# Antibody edits against an HMA domain-containing protein

The target is an HMA domain-containing protein from Sulfodiicoccus acidiphilus.

Target sequence: MSEFRAELTVTDVTCDRCARRVEEALKSLEGVREVKVELLPSGRALVSLSLTRELGEDLIREALRNASAGTRHNYTILHYTVVG

Starting antibody Fv, numbered sequentially along each chain: VH: EVQLQQSGPELVQPGASVKISCKTSGYTSKFEGIHWVKQSHGKSLEWIGGILLLDGDISYKQSFKDKATLTVDKSSSTAYMELNSLTSEDSAVYYCATRFYEYWGQGTLVTVSA VL: DILLTQSPAILSVSPGERVSFSCRASQSVGTRLHWFQQRINGSPRLLIEYASNLASGIPSRFSGSGSGTDFTLTINSVESEDIADYYCQQRSGFIRTFGSGTKLEIK

Predicted starting complex, target first:
């Protein structure tokens, strides 16, 4: 079975609630099997995605934008890398 | 698969410095960051610090800021930790680990002779 | 720093028994609590991440539960290969801390 992984750095993820919003938003995308979110210094998070198919960065960016809508946060991507 | 290979054991004099390496393999195209962890004999694990973001941000536990210096050579996918001004309290096994702690190196024993 | 207290320091059980390891945090860590196994002369091995998620390649006899401040690692039928030290780790912020560990012995 094909396995894809993506890793990204997301801004303005400052607490456990932000991490949960990011997890939920990305888990809802078709093809996402697993989401890991690690909180980092300066309000950043490292996000690891396990995928069953390739996923466009624009879909991820839209999901993050929607997850921060109505909050005082703005989840944006600093770095995005597909890891095989 | 991801593998972390650490440099071999060190026997050093008090006051000296030592530089431990952690070579990563199995990443697709670039270095992805490393944590360093200390384990003194018969004691628990203690996080030292890490290079945690792709842009090279380095974070240290406060107690290690003046003891450890973390560096990376991205072209060889090798991370380094230098320990300075060694004392017997620095005698320990030192591990490197990946950013989500999924993979660990085999450990590097540092022994500071009395 | 968030202090993690593991109890007891030593668990001694017979093969096939169910065993539980306790980890208590000095303040809430949500579900950002992870478990590691370390066999004698070995490196730490990730067992459970985010309180209850079994890591890749870990036998199903291992499980984790809890949230907030109280966490449990359980082995539902201990095998001889499970002789090891077990550590909890929290990552609710950027400073990581580990518990003092619990040693599992087989009678």
């Amino acid at each position: 079975m094909s396995e894809f992984r993506a890793e990204l750095t997301v801004t303005d993820v400052t607490c456990d609630r932000c991490a949960r919003r990011v997890e939920e938003a990305l888990k809802s995308l078709e093809g996402v099997r697993e989401v890991k979110v690690e909180l980092l210094p300066s309000g950043r998070a490292l996000v690891s995605l396990s995928l069953t198919r390739e996923l466009g960065e624009d879909l991820i960016r839209e999901a993050l934008r929607n997850a921060s809508a109505g909050t005082r946060h703005n989840y944006t991507i600093l770095h995005y890398t597909v890891v095989g | 698969e991801v593998q972390l290979q650490q440099s071999g054991p060190e026997l050093v004099q008090p006051g000296a410095s030592v530089k431990i390496s952690c070579k990563t393999s199995g990443y697709t195209s670039k270095f992805e960051g490393i944590h360093w962890v200390k384990q003194s004999h018969g004691k628990s694990l203690e996080w030292i610090g890490g290079i945690l973001l792709l842009d090279g941000d380095i974070s240290y536990k406060q107690s290690f800021k003046d003891k450890a210096t973390l560096t990376v050579d991205k072209s060889s996918s090798t991370a380094y930790m230098e320990l300075n001004s060694l004392t017997s309290e620095d005698s320990a096994v030192y591990y490197c680990a990946t950013r989500f702690y999924e993979y660990w190196g085999q450990g590097t024993l540092v022994t500071v002779s009395a | 720093d968030i202090l993690l207290t593991q109890s007891p320091a030593i668990l001694s059980v017979s093969p096939g028994e169910r065993v539980s390891f306790s980890c208590r945090a000095s303040q809430s860590v949500g579900t950002r609590l992870h478990w590691f196994q370390q066999r004698i002369n070995g490196s730490p091995r990730l067992l459970i991440e985010y309180a209850s998620n079994l890591a890749s390649g870990i036998p199903s006899r291992f499980s984790g539960s809890g949230s907030g401040t109280d966490f449990t690692l359980t082995i539902n039928s201990v095998e001889s290969e499970d002789i090891a030290d077990y550590y909890c780790q929290q990552r609710s912020g950027f400073i990581r801390t580990f518990g003092s560990g619990t040693k599992l012995e087989i009678k």

All structures and changes in binding described here come from computation, not measurement.

## The CDR-H1 edge

Round 1 makes the edits VH Thr28Ser and VL Ser92Gly. Thr28 rests against target Val83, while Ser92 only grazes target Leu39. The pair is predicted to give a poorer binder than the reference (the best design so far, here the starting antibody). Ser28 has no lasting contact and Gly92 still grazes Leu39. Losing threonine's methyl group may matter, as may glycine's flexibility.

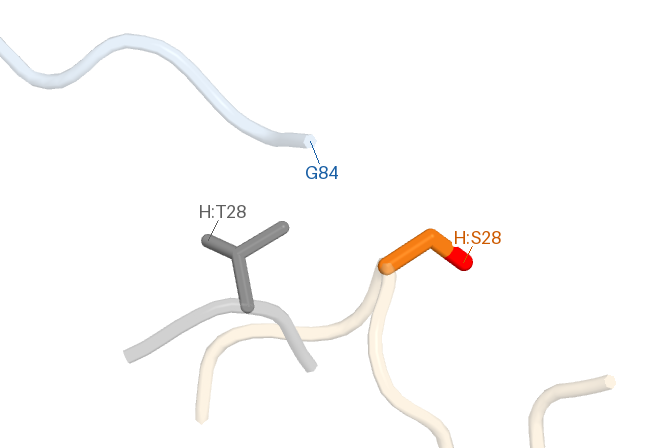
VH Thr28Ser near target Gly84, with the old binder overlaid on the new pose; in close-ups the old side chain is gray, the new one orange and target residues blue. Only one of the repeated predictions is pictured each time, with dashes for its possible hydrogen bonds; some don't hold up in repeat predictions, and the text doesn't count them.

Round 2 combines VH Thr28Met, at the Val83 contact, with VH Lys30Trp, where lysine brushes target Thr81. In silico, affinity declines relative to the reference. Neither larger side chain settles on the target, and the salt bridge from VH Glu102 to target Lys36 disappears. The added bulk seems to shift the interface without adding useful packing.

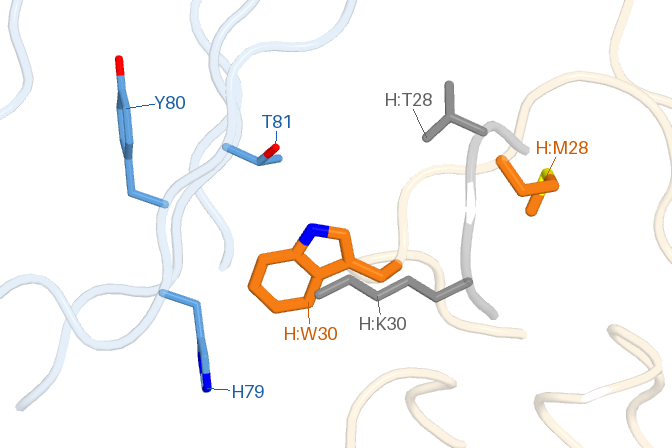
VH Lys30Trp and Thr28Met near target His79, Tyr80 and Thr81, with the old binder overlaid on the new pose.

## The strand carrying target Lys36, Glu38 and Leu40

Round 3 pairs VH Leu52Arg with VH Phe100Leu. Leu52 touches target Leu40, and Phe100 lies across target Lys36, Glu38, Leu46 and Ser48. These edits should make binding far weaker. No reliable complex emerges, so the new contacts are unknown. A charge against a hydrophobic residue or the loss of a broad ring could each be responsible.

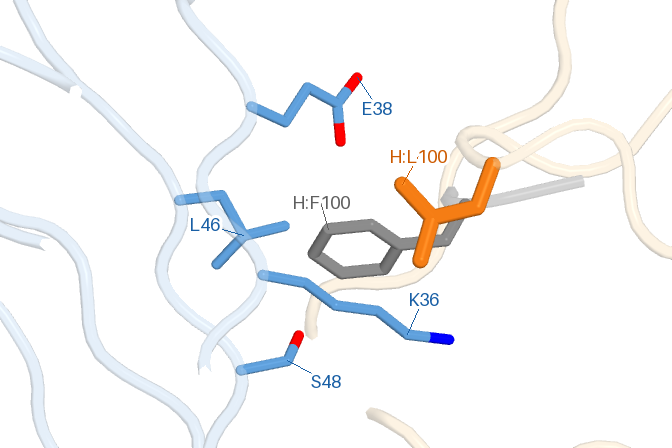
VH Phe100Leu with target Lys36, Glu38, Leu46 and Ser48.

Round 4 introduces VL Tyr50Leu and VL Phe94Tyr. Tyr50 lies against target Lys36 and hydrogen-bonds to Glu38 and the Val37 backbone; Phe94 covers target Leu40 and Pro41. The variant is predicted to perform on par with the reference, which stays in place. Tyr94 preserves the ring's contacts, but Leu50 merely skims target Glu23. A new hydrogen bond from VH His35 to target Glu38 may help offset the loss.

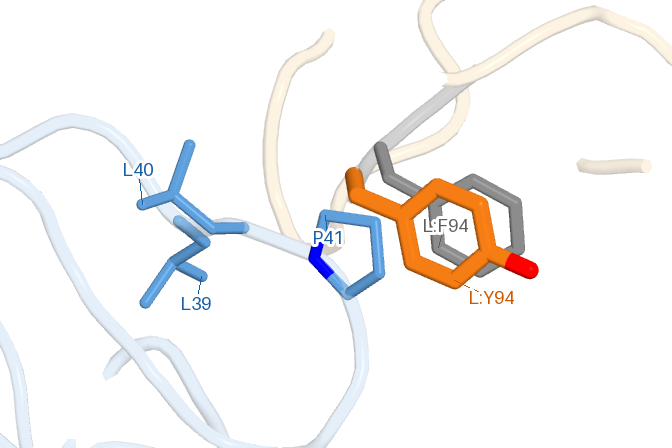
VL Phe94Tyr in round 4, with target Leu39, Leu40 and Pro41.

Round 5 joins VL Phe94Tyr to VH Leu54Tyr, where leucine touches target His79. By prediction, this variant may well bind as tightly as the reference, and it is not kept. Both tyrosines retain their predecessors' partners, suggesting room for a hydroxyl-bearing ring at either site but little reward for it.

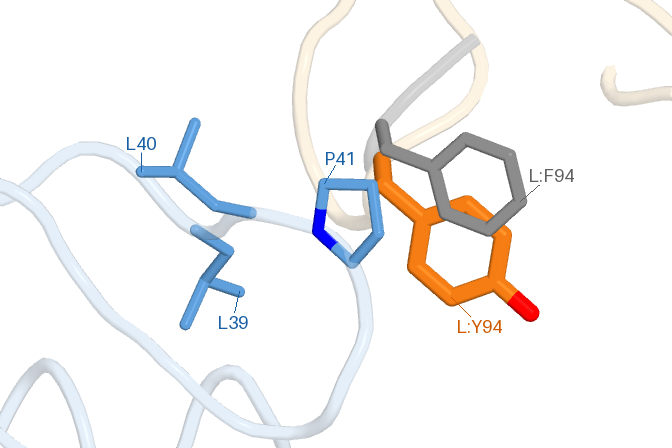
VL Phe94Tyr in round 5, with target Leu39, Leu40 and Pro41.

Round 6 tests VH Lys30Tyr, at the light Thr81 contact, with VL Arg91Lys, where arginine lies against target Glu38 and forms a salt bridge. The model suggests lower affinity than before. Tyr30 still only brushes Thr81, Lys91 makes no stable contact, and VL Tyr50 loses its hydrogen bond to Glu38. Charge alone seems insufficient here: arginine's reach and flat guanidinium group may be what engage the carboxylate.

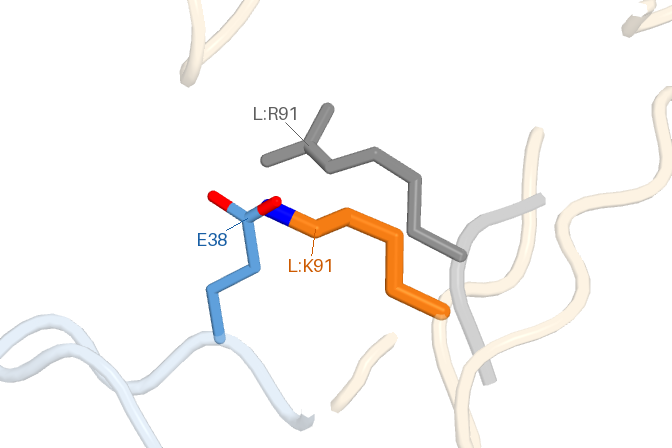
VL Arg91Lys with target Glu38.

## CDR-H2 and the surface around target Arg44

Round 7 makes VH Leu53Val, VH Leu54Ile and VL Phe94His. Leu53 touches target Leu40 and Arg44, Leu54 touches His79, and Phe94 covers Leu40 and Pro41. The result is predicted to be on par with the reference and is set aside. Ile54 keeps His79, Val53 loses its partners, and His94 just reaches Pro41. The contacts do not explain why these losses cost so little.

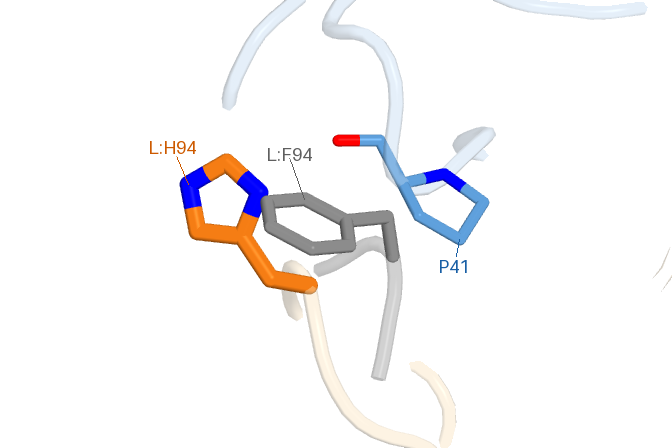
VL Phe94His near target Pro41, with the old binder overlaid on the new pose.

Round 8 combines VH Asp57Arg with VL Phe94Asn. Asp57 forms a salt bridge with target Arg44, beside the patch that Phe94 covers. In silico, affinity falls far below the reference, and the antibody finds no dependable placement. Arg57 would plausibly repel Arg44, while a small, polar asparagine would cover Leu40 and Pro41 poorly.

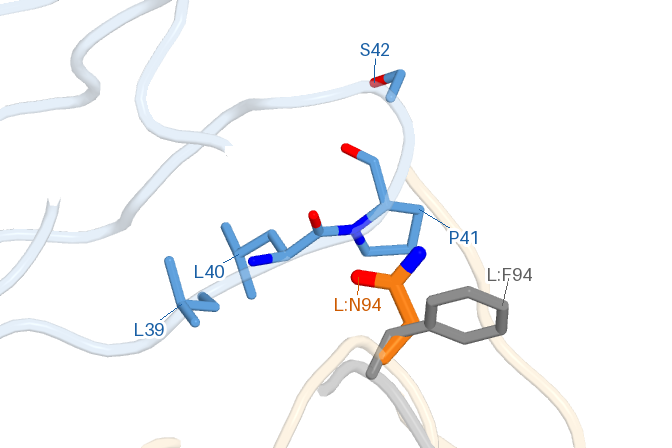
VL Phe94Asn near target Leu39, Leu40, Pro41 and Ser42, with the variant overlaid on the earlier design's pose.

Round 9 pairs VH Leu53Arg, at the Leu40 and Arg44 contacts, with VL Glu49Met. This framework glutamate forms a salt bridge with target Lys36, though it also lies near target Glu34. The edits should make binding much weaker. Again the modelled complex is too uncertain to read. Positive charge near Arg44 and the removal of Lys36's acidic partner are both plausible causes.

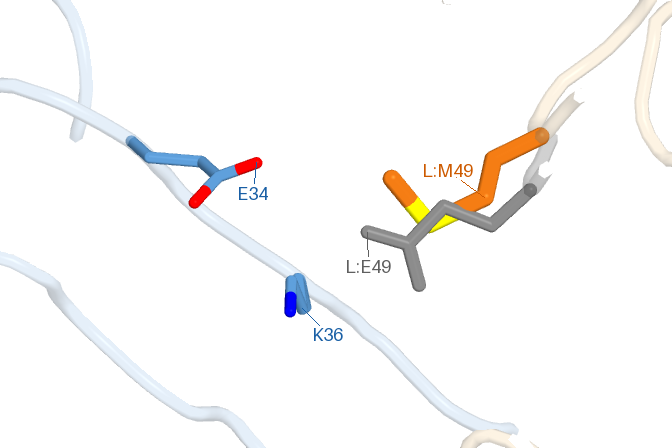
VL Glu49Met with target Glu34 and Lys36.

Round 10 introduces VH Gly33Val and VH Asp57Leu. Gly33 has no regular target contact, and Asp57 pairs with Arg44. The variant is predicted to perform better and becomes the reference. Leu57 rests against target Leu40, Pro41 and Arg44, while Val33 lightly meets Leu40 and Leu46. VH Ser29 gains a hydrogen bond to target Glu7, and VH Phe31 gains packing against Glu7 and Thr9. Hydrophobic coverage may outweigh the lost salt bridge, but neither edit can be credited alone.

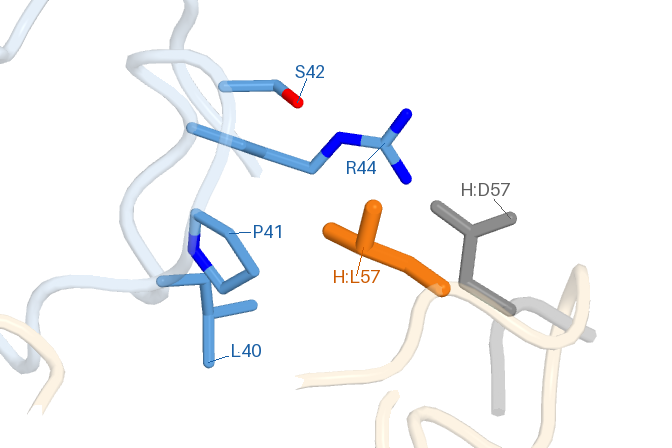
VH Asp57Leu with target Leu40, Pro41, Ser42 and Arg44.

## Target Glu7, Leu46 and Pro41

Round 11 adds VH Arg99Phe and VL Phe94Tyr to this reference. Arg99 forms a salt bridge with target Glu7 and lies against Leu46; Phe94 still covers Leu40 and Pro41. By prediction, the variant may well bind less tightly. Phe99 touches target Glu38, Leu40 and Leu46 but leaves Glu7. Since Tyr94 keeps its contacts and appeared in neutral variants earlier, the missing salt bridge is the likelier cause.

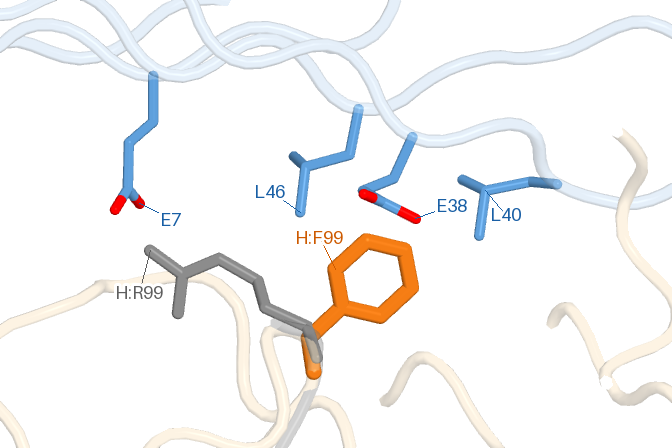
VH Arg99Phe with target Glu7, Glu38, Leu40 and Leu46.

Round 12 repeats VH Arg99Phe and VL Phe94Tyr and adds VL Gly30Ser, where glycine skims target Asp16 and Arg20. The model suggests lower affinity than the reference. Ser30 only brushes Asp16, and VL Tyr50 loses its hydrogen bond to the target Val37 backbone. Phe99 again misses Glu7, a loss the serine apparently cannot repay.

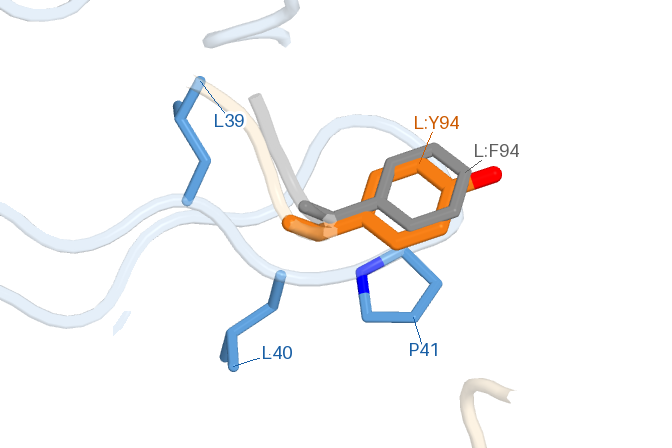
VL Phe94Tyr in round 12, with target Leu39, Leu40 and Pro41.

Round 13 makes VH Leu57Ala and VL Gly93Glu. Leu57 spans target Leu40, Pro41 and Arg44, whereas Gly93 grazes Leu39. The pair is predicted to give a poorer binder. Ala57 makes only glancing contact with target Pro41, Ser42 and Arg44, and Glu93 finds no new partner. Alanine is probably too short to cover this patch, although the added charge may also contribute.

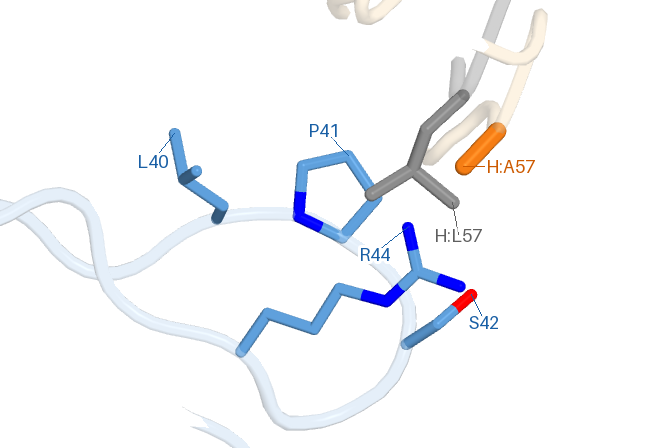
VH Leu57Ala with target Leu40, Pro41, Ser42 and Arg44.

## The flanks at target His79 and Asp16

Round 14 combines VH Phe31Ile, VH Leu54Val and VL Phe94Tyr. Phe31 lies across target Glu7 to Thr9 and His79 to Thr81, Leu54 touches His79, and Phe94 covers Leu40 and Pro41. In silico, affinity improves, and this variant becomes the reference. Ile31 keeps Glu7 to Thr9 and His79, exchanging Tyr80 and Thr81 for target Leu46. Val54 and Tyr94 retain their partners. Compact, branched side chains may fit these strands more closely, though no edit is isolated.

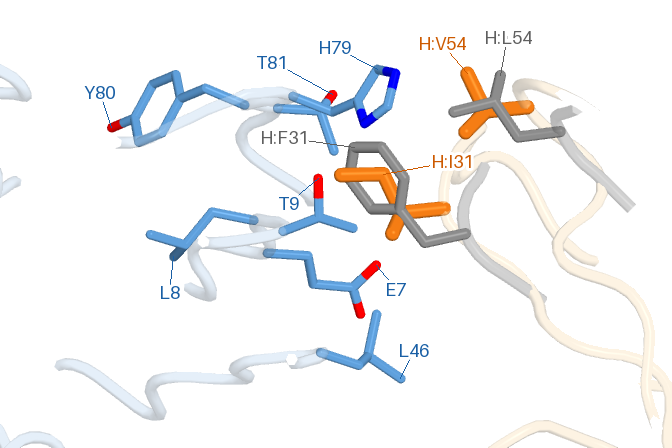
VH Phe31Ile and Leu54Val with target Glu7, Leu8, Thr9, Leu46, His79, Tyr80 and Thr81.

Round 15 tests VH Arg99Tyr, at the Glu7 salt bridge and Leu46 contact, with VL Ser92Arg, where serine brushes target Asp16 and Leu39. These edits should make binding weaker. Tyr99 keeps Leu46 and hydrogen-bonds to Glu7, while Arg92 lies against Asp16 without forming a salt bridge. Every variant with an aromatic at VH 99 fares worse, which suggests that Glu7 prefers a charged partner.

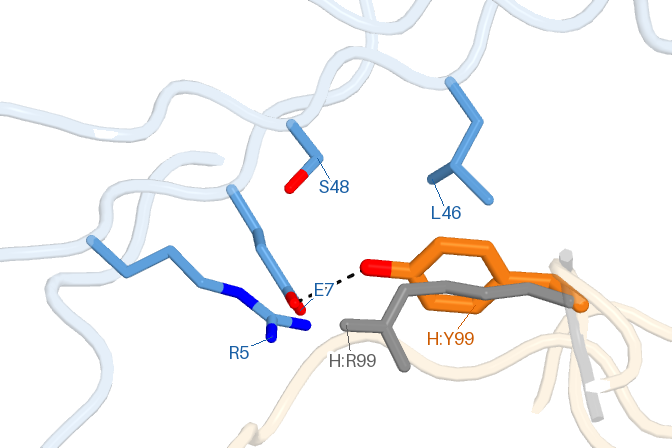
VH Arg99Tyr with target Arg5, Glu7, Leu46 and Ser48.

Round 16 pairs VH Leu53Val with VL Ser92Tyr. Leu53 no longer touches the target consistently, and Ser92 brushes Asp16 and Leu39. The variant is predicted to perform better and becomes the reference. Tyr92 rests against target Asp16, Val53 stays clear of the target, and VH Leu52 gains contact with target Thr9. The ring's added surface is a plausible reason, but valine may help indirectly by reshaping CDR-H2.

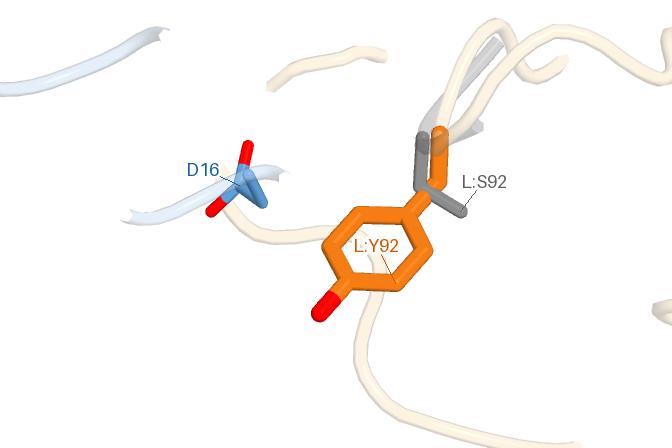
VL Ser92Tyr with target Asp16.

## What the target wants

The best design overall comes from round 16 and is predicted to bind far better than the start. It carries VH Phe31Ile, Gly33Val, Leu53Val, Leu54Val and Asp57Leu, with VL Ser92Tyr and Phe94Tyr.

Final sequence: VH: EVQLQQSGPELVQPGASVKISCKTSGYTSKIEVIHWVKQSHGKSLEWIGGILVVDGLISYKQSFKDKATLTVDKSSSTAYMELNSLTSEDSAVYYCATRFYEYWGQGTLVTVSA VL: DILLTQSPAILSVSPGERVSFSCRASQSVGTRLHWFQQRINGSPRLLIEYASNLASGIPSRFSGSGSGTDFTLTINSVESEDIADYYCQQRYGYIRTFGSGTKLEIK

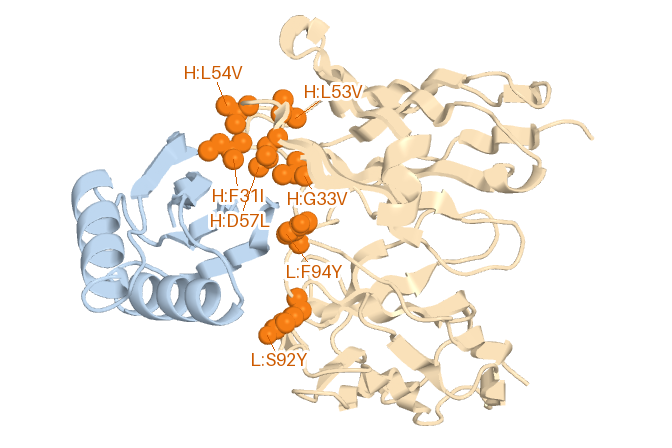
The final complex, with the target pale blue, the binder pale orange and side chains that differ from the start as orange spheres.

The predictions favor keeping complementary charges opposite the target's charged residues. VH Arg99 meets Glu7, VL Arg91 and Arg96 meet Glu38, VL Glu49 meets Lys36, and VH Asp55 meets Arg44. VL Arg32 bridges Asp16 and Glu23. Of these, VH 99 has the most repeated support, while Asp55, Arg32 and Arg96 are never edited.

Around these pairs, the predictions favor fitted nonpolar surfaces: isoleucine at VH 31 across the target's Glu7 and His79 strands, leucine at VH 57 against Pro41 and Arg44, and phenylalanine at VH 100 over the central strands. Rings also suit VL 92 at target Asp16 and VL 94 at Leu40 and Pro41, while VH 54 accepts varied side chains against His79.

They disfavor arginine at VH 52, 53 or 57, aromatics at VH 30 or 99, alanine at VH 57 and lysine at VL 91. Each appears only alongside other edits, so these cautions remain inferences.